Designing a Minibinder for the Cysteine-Rich CPCC Domain-Containing Protein

The target is the cysteine-rich CPCC domain-containing protein, and the sequence shown may be only one domain of it.

Target sequence: MKYTCIICGYKTLDGRYDWDICPICFWEDDVLYDGQDSDSPANGGLNISQAQANFMIFGACCLKDRGSVRAPTSQDEKDPDWQPLAEALRLLEEET

Starting design, a minibinder and the first reference: GLEDFSEEDRKKIEEIKKELEEKAKERGLSKEDAAYIIDLLLYKSYKYSKRKREILFELAVEKYKEYKKKGLQKGAMKELWKELEEELKNQ

Predicted complex (target, then binder):
Amino acid sequence: MKYTCIICGYKTLDGRYDWDICPICFWEDDVLYDGQDSDSPANGGLNISQAQANFMIFGACCLKDRGSVRAPTSQDEKDPDWQPLAEALRLLEEET
Amino acid sequence: GLEDFSEEDRKKIEEIKKELEEKAKERGLSKEDAAYIIDLLLYKSYKYSKRKREILFELAVEKYKEYKKKGLQKGAMKELWKELEEELKNQ
């Protein structure tokens, strides 16, 4: 069973809060997610909403990680109950 | 998500977060260093006794300084935790 990455919404993680790195967006899964924004010390202090916006803009949670990610394919399962934080959508609109 | 922890365990984790914040303040850690060390310990140490959590905190401060000197790369937390857990077994 794969768990949902909170940044990209794909079911890529073998565990939760166990520092697994999502292969799609390269997020290190270190924070308890309850639907609220928070900072991630494992990801350099980047907050969830900004990481979600980054993925939507350039395909990785952080610019430094663009060389390490892979694009999702039809074989990747997206969680139908996942959605980005409202703040991530606002950040996306401001950048585009 | 939140369903991975019982209500009782989540309450204990919140209490431990405050414990770790106090210890970091007593040690004079920067906000960045404290945040990293708390993140490293919070979800893995709640199962241990208070005495073992105190040992883990001191070991974490020492090991984190070594890792920080080399540059903190992704994956460092998992490696740090493995070293801390192994050293705790030797206590």

The structures and the outcomes below are all computed: each verdict on binding comes from scoring a predicted complex, not from a laboratory measurement.

Where does the Met77Val variant, altered in the binder's helix 4, land relative to the reference? Below it, by prediction, so the reference stays as it is. In the reference, the binder's Met77 lies against the target's Trp19, Pro41 and Ala42. Val77 keeps only the contact with Trp19. The binder's Leu40 also loses its packing on Trp19, although the binder's Lys78 gains a salt bridge with the target's Asp18. A likely reason is size: valine is shorter than methionine and covers less of this nonpolar surface.

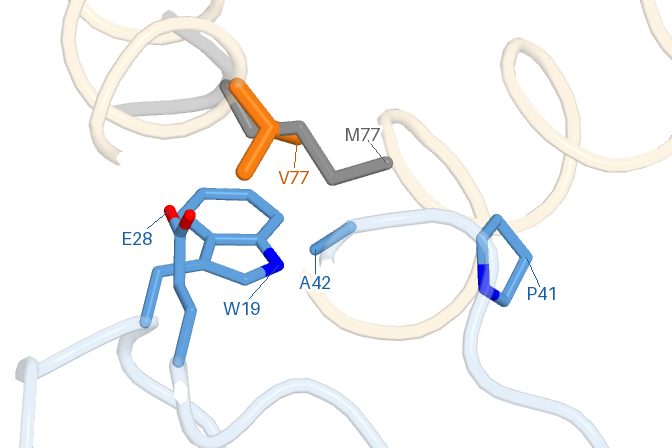
Close-up of Met77Val, with the old side chain in gray, the new one in orange and the target's Trp19, Glu28, Pro41 and Ala42 in blue. Dashes in these pictures mark polar contacts in a single prediction; the text follows the consensus of the predictions, so the two can differ.

Is the Lys44Asp variant, which changes a residue in helix 2, a stronger binder? No, it is predicted to be weaker, and the reference keeps Lys44. That lysine forms a salt bridge with the target's Asp18 and rests on Trp19. Asp44 has no salt bridge and makes only slight contact with Trp19. The binder's Lys78 also loses its side-chain hydrogen bond to the backbone of Asp18. The probable problem is charge: an acidic side chain now faces an acidic target residue, where attraction gives way to repulsion.

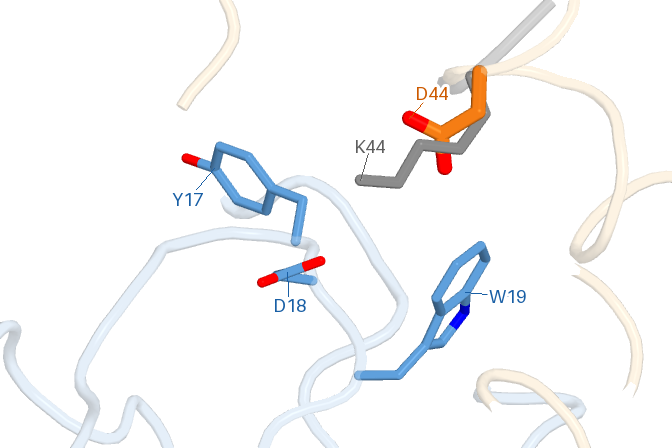
Close-up of Lys44Asp with the target's Tyr17, Asp18 and Trp19.

Is binding to the target preserved in the Asp39Ile variant, another change in helix 2? Yes, it is essentially preserved in the prediction, and with no gain the reference is unchanged. The binder's Asp39 packs against the target's Asp30 and Pro41, with its negative charge uncomfortably near that of Asp30. Ile39 keeps both packing contacts and removes the like charge. The binder's Lys78 also picks up packing and a salt bridge with the target's Asp18. These changes look favorable on paper, and the contacts do not show why the prediction fails to improve.

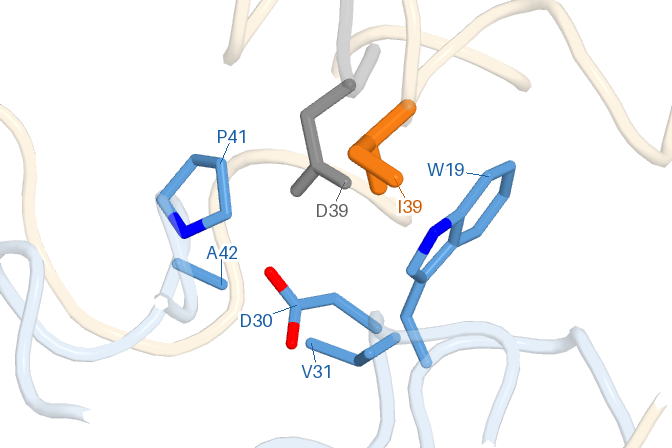
Close-up of Asp39Ile with the target's Trp19, Asp30, Val31, Pro41 and Ala42.

Where does the Asp4Asn variant, changed in the binder's N-terminal loop, land relative to the reference? On par, according to the prediction, so Asp4 stays in the reference. Asp4 forms a salt bridge with the target's Arg16 and packs on Tyr17, whereas Asn4 has no lasting contact with the target. Elsewhere, the binder's Leu2 moves from the target's Leu32 to Tyr33, Lys44 packs on Asp18, and Lys78 gains a salt bridge with Asp18. Those gains may offset the lost charge pairing, which suggests that the salt bridge at position 4 is not essential.

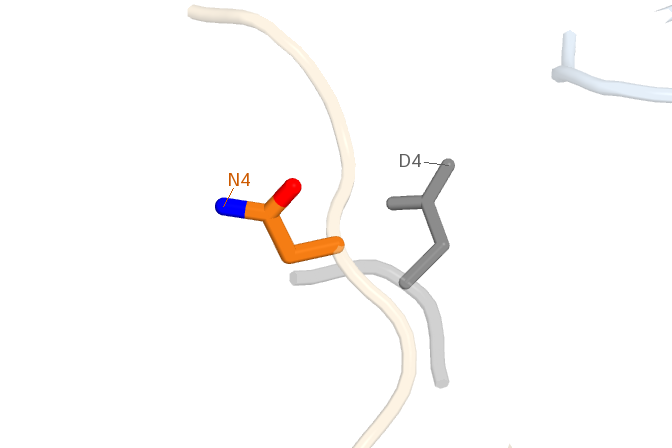
Close-up of Asp4Asn, with the old binder laid onto the new pose; no target residue is close enough to be drawn.

Is the Tyr36Phe variant, in helix 2, a stronger binder? No, it is predicted to bind about as well, and the reference is not replaced. Tyr36 of the binder packs on the target's Pro41, and Phe36 does the same. The binder's Lys78 gains a salt bridge with Asp18, with no clear overall benefit. The mutation removes only a hydroxyl group, and in this reference that group makes no listed hydrogen bond to the target. An aromatic ring against proline seems to be enough here.

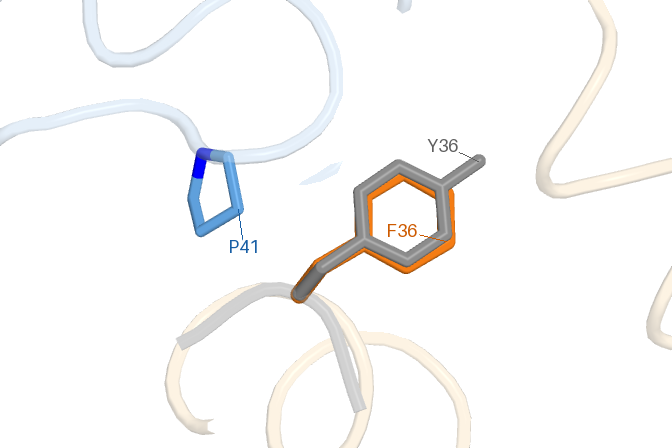
Close-up of Tyr36Phe with the target's Pro41.

Is binding to the target preserved in the Lys44Phe variant, which returns to position 44 in helix 2? No, it is reduced in the prediction, and Lys44 remains in the reference. Phe44 does pack on the target's Asp18 and Trp19, but it cannot form the lysine's salt bridge with Asp18. Other contacts go too: Leu40 of the binder no longer packs on Trp19, and Lys78 loses both its hydrogen bond to the backbone of Asp18 and its salt bridge with Asp20. The inference is that added aromatic surface does not make up for a missing positive charge beside an acidic residue.

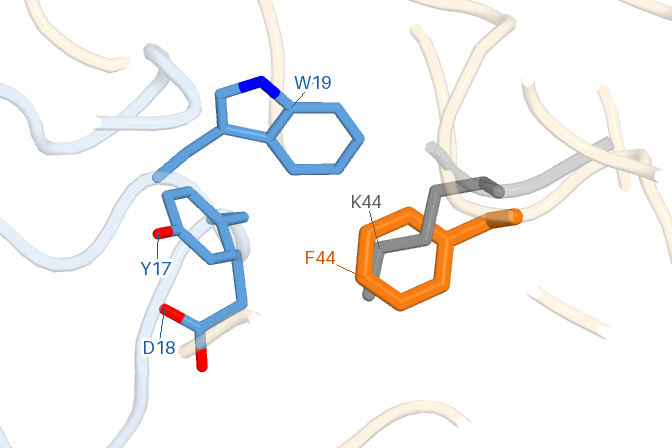
Close-up of Lys44Phe with the target's Tyr17, Asp18 and Trp19.

Where does the Ala35Ile variant, in helix 2, land relative to the reference? Above it, by prediction, so this design becomes the new reference and Ile35 is carried forward. The small Ala35 hardly meets the target's Pro41, while Ile35 packs on it. Around it, the binder's Tyr36 gains a side-chain hydrogen bond to the backbone of Pro41, Asp39 gains one to Trp19, and Tyr43 packs on Tyr17. There are costs: Leu2 leaves Leu32, and Met77 leaves Pro41 and Ala42. A larger nonpolar side chain plausibly suits the nonpolar proline better.

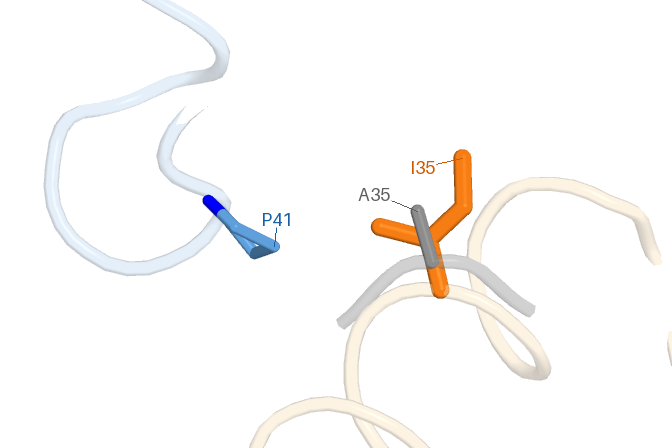
Close-up of Ala35Ile with the target's Pro41.

With Ile35 in place, is the Lys44Val variant a stronger binder? No, it is predicted to be much weaker, and the reference holds. Val44 still packs on the target's Trp19, but the salt bridge with Asp18 is gone. The binder's Lys78 loses its hydrogen bond to the backbone of Asp18, and the hydrogen bonds from Tyr36 to the backbone of Pro41 and from Asp39 to Trp19 vanish as well. New contacts by Gly1, Leu2 and Met77 do not rescue the variant. As with aspartate and phenylalanine, the likely deficit is the positive charge.

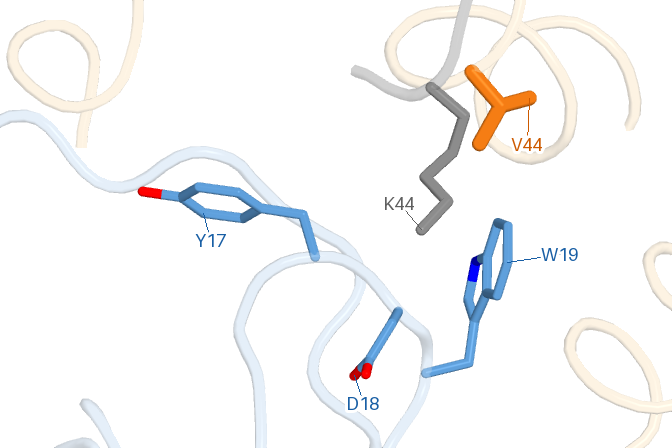
Close-up of Lys44Val with the target's Tyr17, Asp18 and Trp19.

Is binding to the target preserved in the Ile35Lys variant? No, the prediction has it reduced, so Ile35 stays. Lys35 gives up the packing on the target's Pro41 and instead forms a salt bridge with the target's own Asp39, not to be confused with the binder's Asp39. The binder also loses the hydrogen bonds from Tyr36 to the backbone of Pro41 and from Asp39 to Trp19, along with Tyr43's packing on Tyr17. It appears that a new charge pair is a poor trade for nonpolar contact with proline.

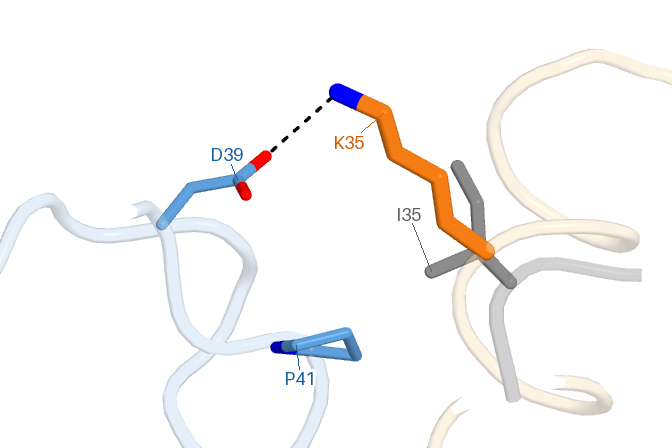
Close-up of Ile35Lys with the target's Asp39 and Pro41.

Where does the Lys78Ile variant, in helix 4, land relative to the reference? Far below it, in the prediction, and Lys78 is retained. This lysine now forms salt bridges with the target's Asp18 and Asp20, hydrogen bonds to the backbone of Asp18 and packs on Trp19. Ile78 keeps only the packing. The hydrogen bonds made by the binder's Tyr36 and Asp39 are lost too, despite new contacts by Gly1 and Leu2. A nonpolar side chain cannot pair with two acidic residues, which probably accounts for much of the drop.

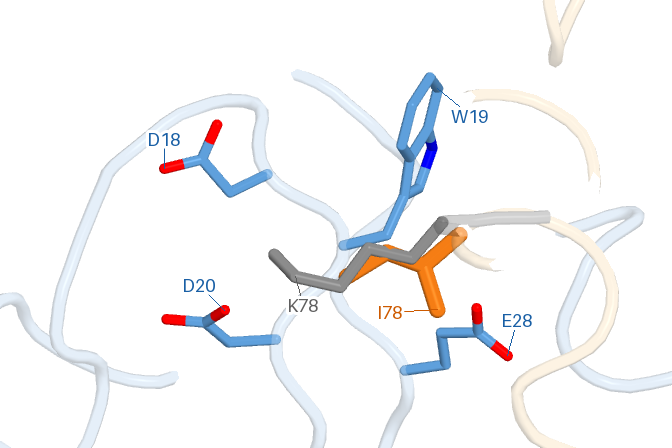
Close-up of Lys78Ile with the target's Asp18, Trp19, Asp20 and Glu28.

Is the Lys74Gln variant, altered in the loop before helix 4, a stronger binder? No, it is a weaker binder by prediction, and the reference keeps Lys74. That lysine forms a salt bridge with the target's Asp65, hydrogen bonds to Asn43 and to the backbone of Phe26, and packs on Phe26 and Glu28. Gln74 packs on Ile21 and Phe26 but retains none of the polar contacts. Glutamine is polar yet uncharged, so it cannot replace the salt bridge with Asp65, a reasonable explanation for the loss.

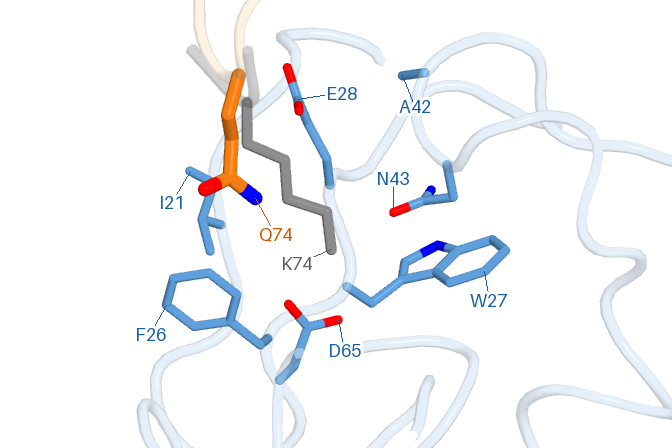
Close-up of Lys74Gln with the target's Ile21, Phe26, Trp27, Glu28, Ala42, Asn43 and Asp65.

Is binding to the target preserved in the Phe5Tyr variant, in the N-terminal loop? No, it is predicted to be reduced, and Phe5 stays in the reference. Phe5 sits against the target's Tyr17 and Leu32, while Tyr5 keeps Tyr17 and loses Leu32. The neighboring Asp4 of the binder also loses a hydrogen bond to Tyr17. The ring is still there, so the added polar hydroxyl may be what fits poorly beside a nonpolar leucine.

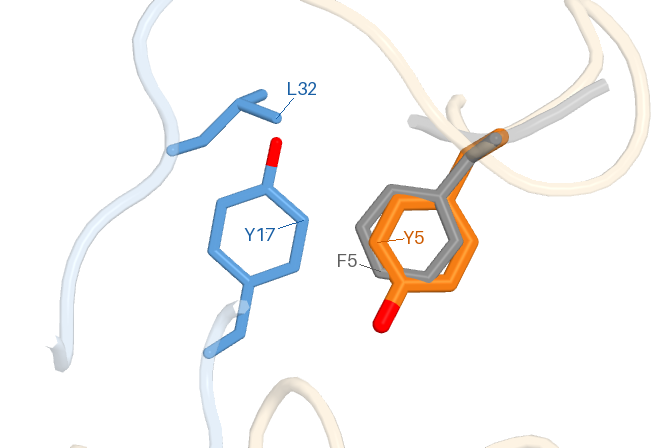
Close-up of Phe5Tyr with the target's Tyr17 and Leu32.

Where does the Asp4Glu variant land relative to the reference? Above it, by prediction, so Glu4 joins Ile35 in the new reference. The contacts do not explain this result. Asp4 has a salt bridge with the target's Arg16, plus a hydrogen bond and packing with Tyr17, while Glu4 comes only marginally close to either residue. The charge is the same and the side chain is slightly longer. The outcome does agree with the asparagine variant in one respect: close contact at position 4 does not seem to be required.

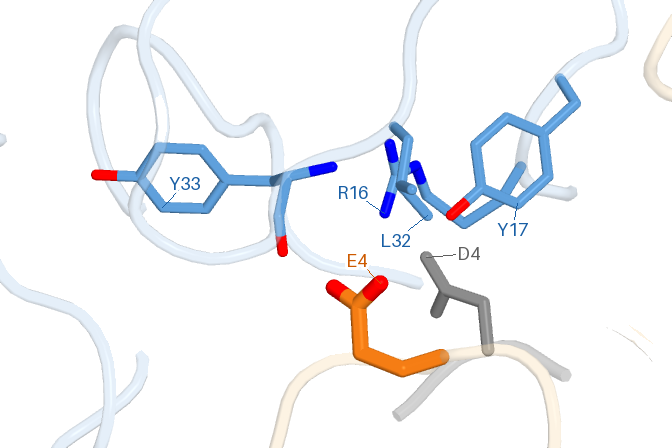
Close-up of Asp4Glu with the target's Arg16, Tyr17, Leu32 and Tyr33.

With both Ile35 and Glu4 present, is the Tyr36Phe variant a stronger binder? No, it is now predicted to be far weaker, and Tyr36 is kept. The same mutation made little difference in the starting design. Here Phe36 makes only glancing contact with the target's Pro41, where Tyr36 packs on it. The binder's Asp39 also loses its hydrogen bond to Trp19, a contact the starting design did not have. Met77 gains packing on Pro41 and Ala42, without rescue. The hydroxyl group seems to matter more in this context, though the contacts do not show exactly how.

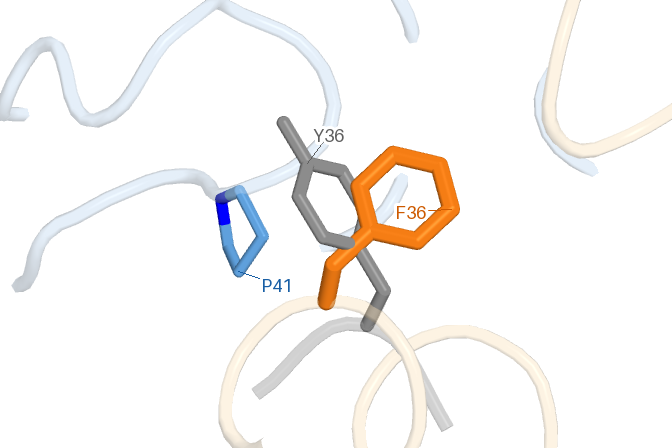
Close-up of Tyr36Phe in the later reference, with the target's Pro41.

Is binding to the target preserved in the Phe5Gln variant? No, it is greatly reduced in the prediction, and the reference is unchanged. Phe5 packs on the target's Tyr17 and Leu32, but Gln5 has no stable contact with the target at all. The binder's Leu2 also loses its packing on Tyr33, while Tyr43 gains a side-chain hydrogen bond to the backbone of Leu32. Glutamine is polar and has no aromatic ring, so it is presumably a poor match for this largely nonpolar contact.

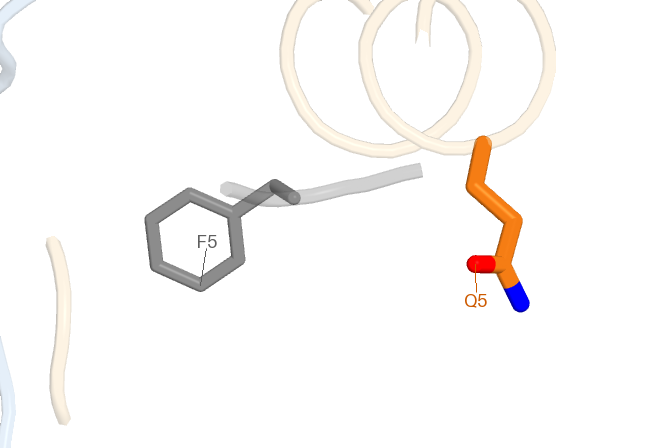
Close-up of Phe5Gln, with the old binder laid onto the new pose; no target residue is close enough to be drawn.

Where does the Asp39Glu variant land relative to the reference? Far below it, as predicted, and Asp39 remains. Glu39 still packs on the target's Asp30 and Pro41, and its charge is still close to that of Asp30. What disappears is the hydrogen bond to Trp19. The binder's Lys74 also stops packing on Glu28, while Met77 gains Ala42. Since the charge is unchanged, the longer side chain is the likely cause, perhaps because it no longer suits the hydrogen bond.

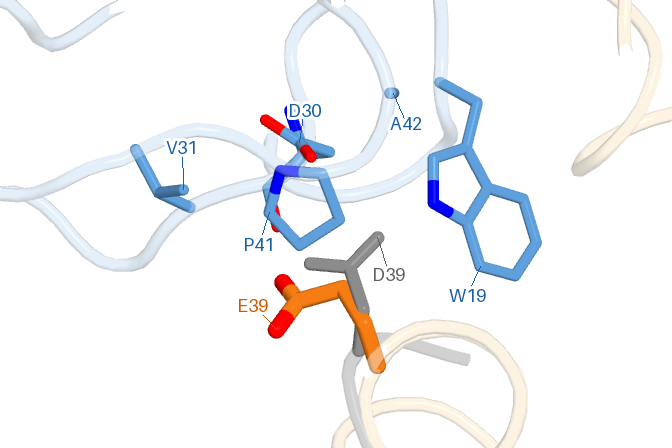
Close-up of Asp39Glu with the target's Trp19, Asp30, Val31, Pro41 and Ala42.

Is the Lys78Gly variant a stronger binder? No, it is predicted to be weaker, and Lys78 stays. Gly78 makes only faint contact with the target's Asp18, Trp19 and Glu28. Gone are the salt bridges with Asp18 and Asp20, the hydrogen bond to the backbone of Asp18 and the packing on Trp19. The binder's Lys44 loses its own salt bridge with Asp18 as well. Glycine has no side chain to supply either charge or packing, which fits the decline.

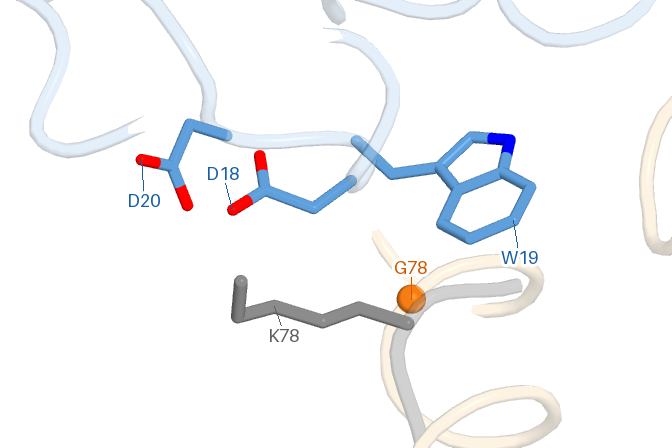
Close-up of Lys78Gly with the target's Asp18, Trp19 and Asp20.

Is binding to the target preserved in the Lys74Asn variant? No, the prediction shows it greatly reduced, and the reference keeps Lys74. Asn74 still packs on the target's Phe26 and finds a hydrogen bond to Lys64, but loses the salt bridge with Asp65 and the hydrogen bonds to Asn43 and the backbone of Phe26. Elsewhere, the binder's Leu2 loses Tyr33, Tyr36 loses Pro41 and Asp39 loses its hydrogen bond to Trp19. Asparagine is shorter than lysine and uncharged, so it probably cannot serve the same set of partners.

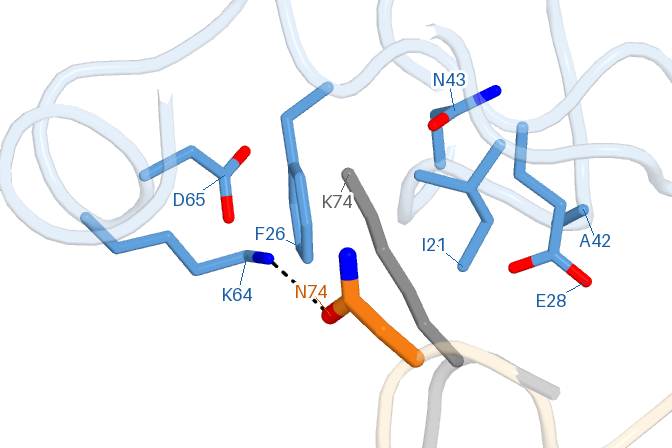
Close-up of Lys74Asn with the target's Ile21, Phe26, Glu28, Ala42, Asn43, Lys64 and Asp65.

The best design overall is therefore the reference carrying Ala35Ile/Asp4Glu, which is predicted to bind better than the starting design.

Final design: GLEEFSEEDRKKIEEIKKELEEKAKERGLSKEDAIYIIDLLLYKSYKYSKRKREILFELAVEKYKEYKKKGLQKGAMKELWKELEEELKNQ

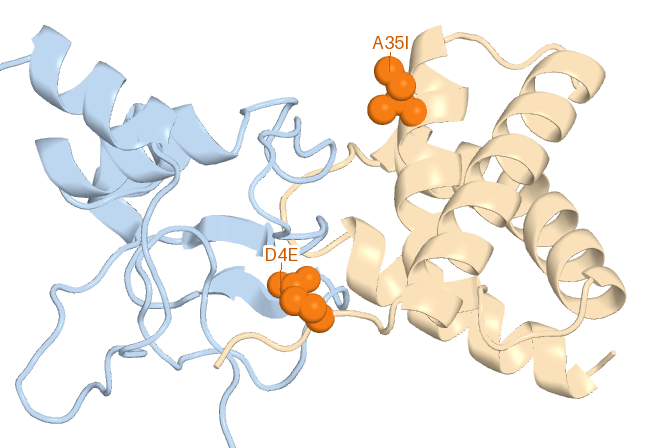
The whole final complex, with the target in pale blue, the binder in pale orange and the side chains that differ from the start as orange spheres.

What does this target want from a binder? The predictions favor positive charge at three positions. Lys44 and Lys78 meet the target's Asp18, with Lys78 also reaching Asp20, and Lys74 meets Asp65. Every replacement tried at these positions is predicted to weaken binding, whether acidic, nonpolar, polar but uncharged, or glycine. Packing alone does not compensate.

The predictions also favor nonpolar contact in two places. Near the target's Pro41, isoleucine at position 35 does better than alanine or lysine. Beside Tyr17 and Leu32, phenylalanine at position 5 does better than tyrosine or glutamine. Met77 is preferred to valine in the one comparison made, in the starting design, although in the final design it packs only on Trp19.

Some lessons depend on context. Tyr36 and Asp39 tolerate phenylalanine and isoleucine, respectively, in the starting design. Once Ile35 and Glu4 are present, Tyr36Phe and Asp39Glu are both predicted to be very costly, so keeping tyrosine and aspartate is the safer choice there. Isoleucine at position 39 is untested in that later setting. At position 4, glutamate is favored for reasons the contacts do not reveal.

What to avoid, then, is removing a lysine that faces the acidic residues, placing a negative charge near Asp18, or exchanging nonpolar contact with Pro41 or Leu32 for polar groups. It is also wise to retest a mutation when its surroundings change, because a neutral result in one reference may not hold in the next.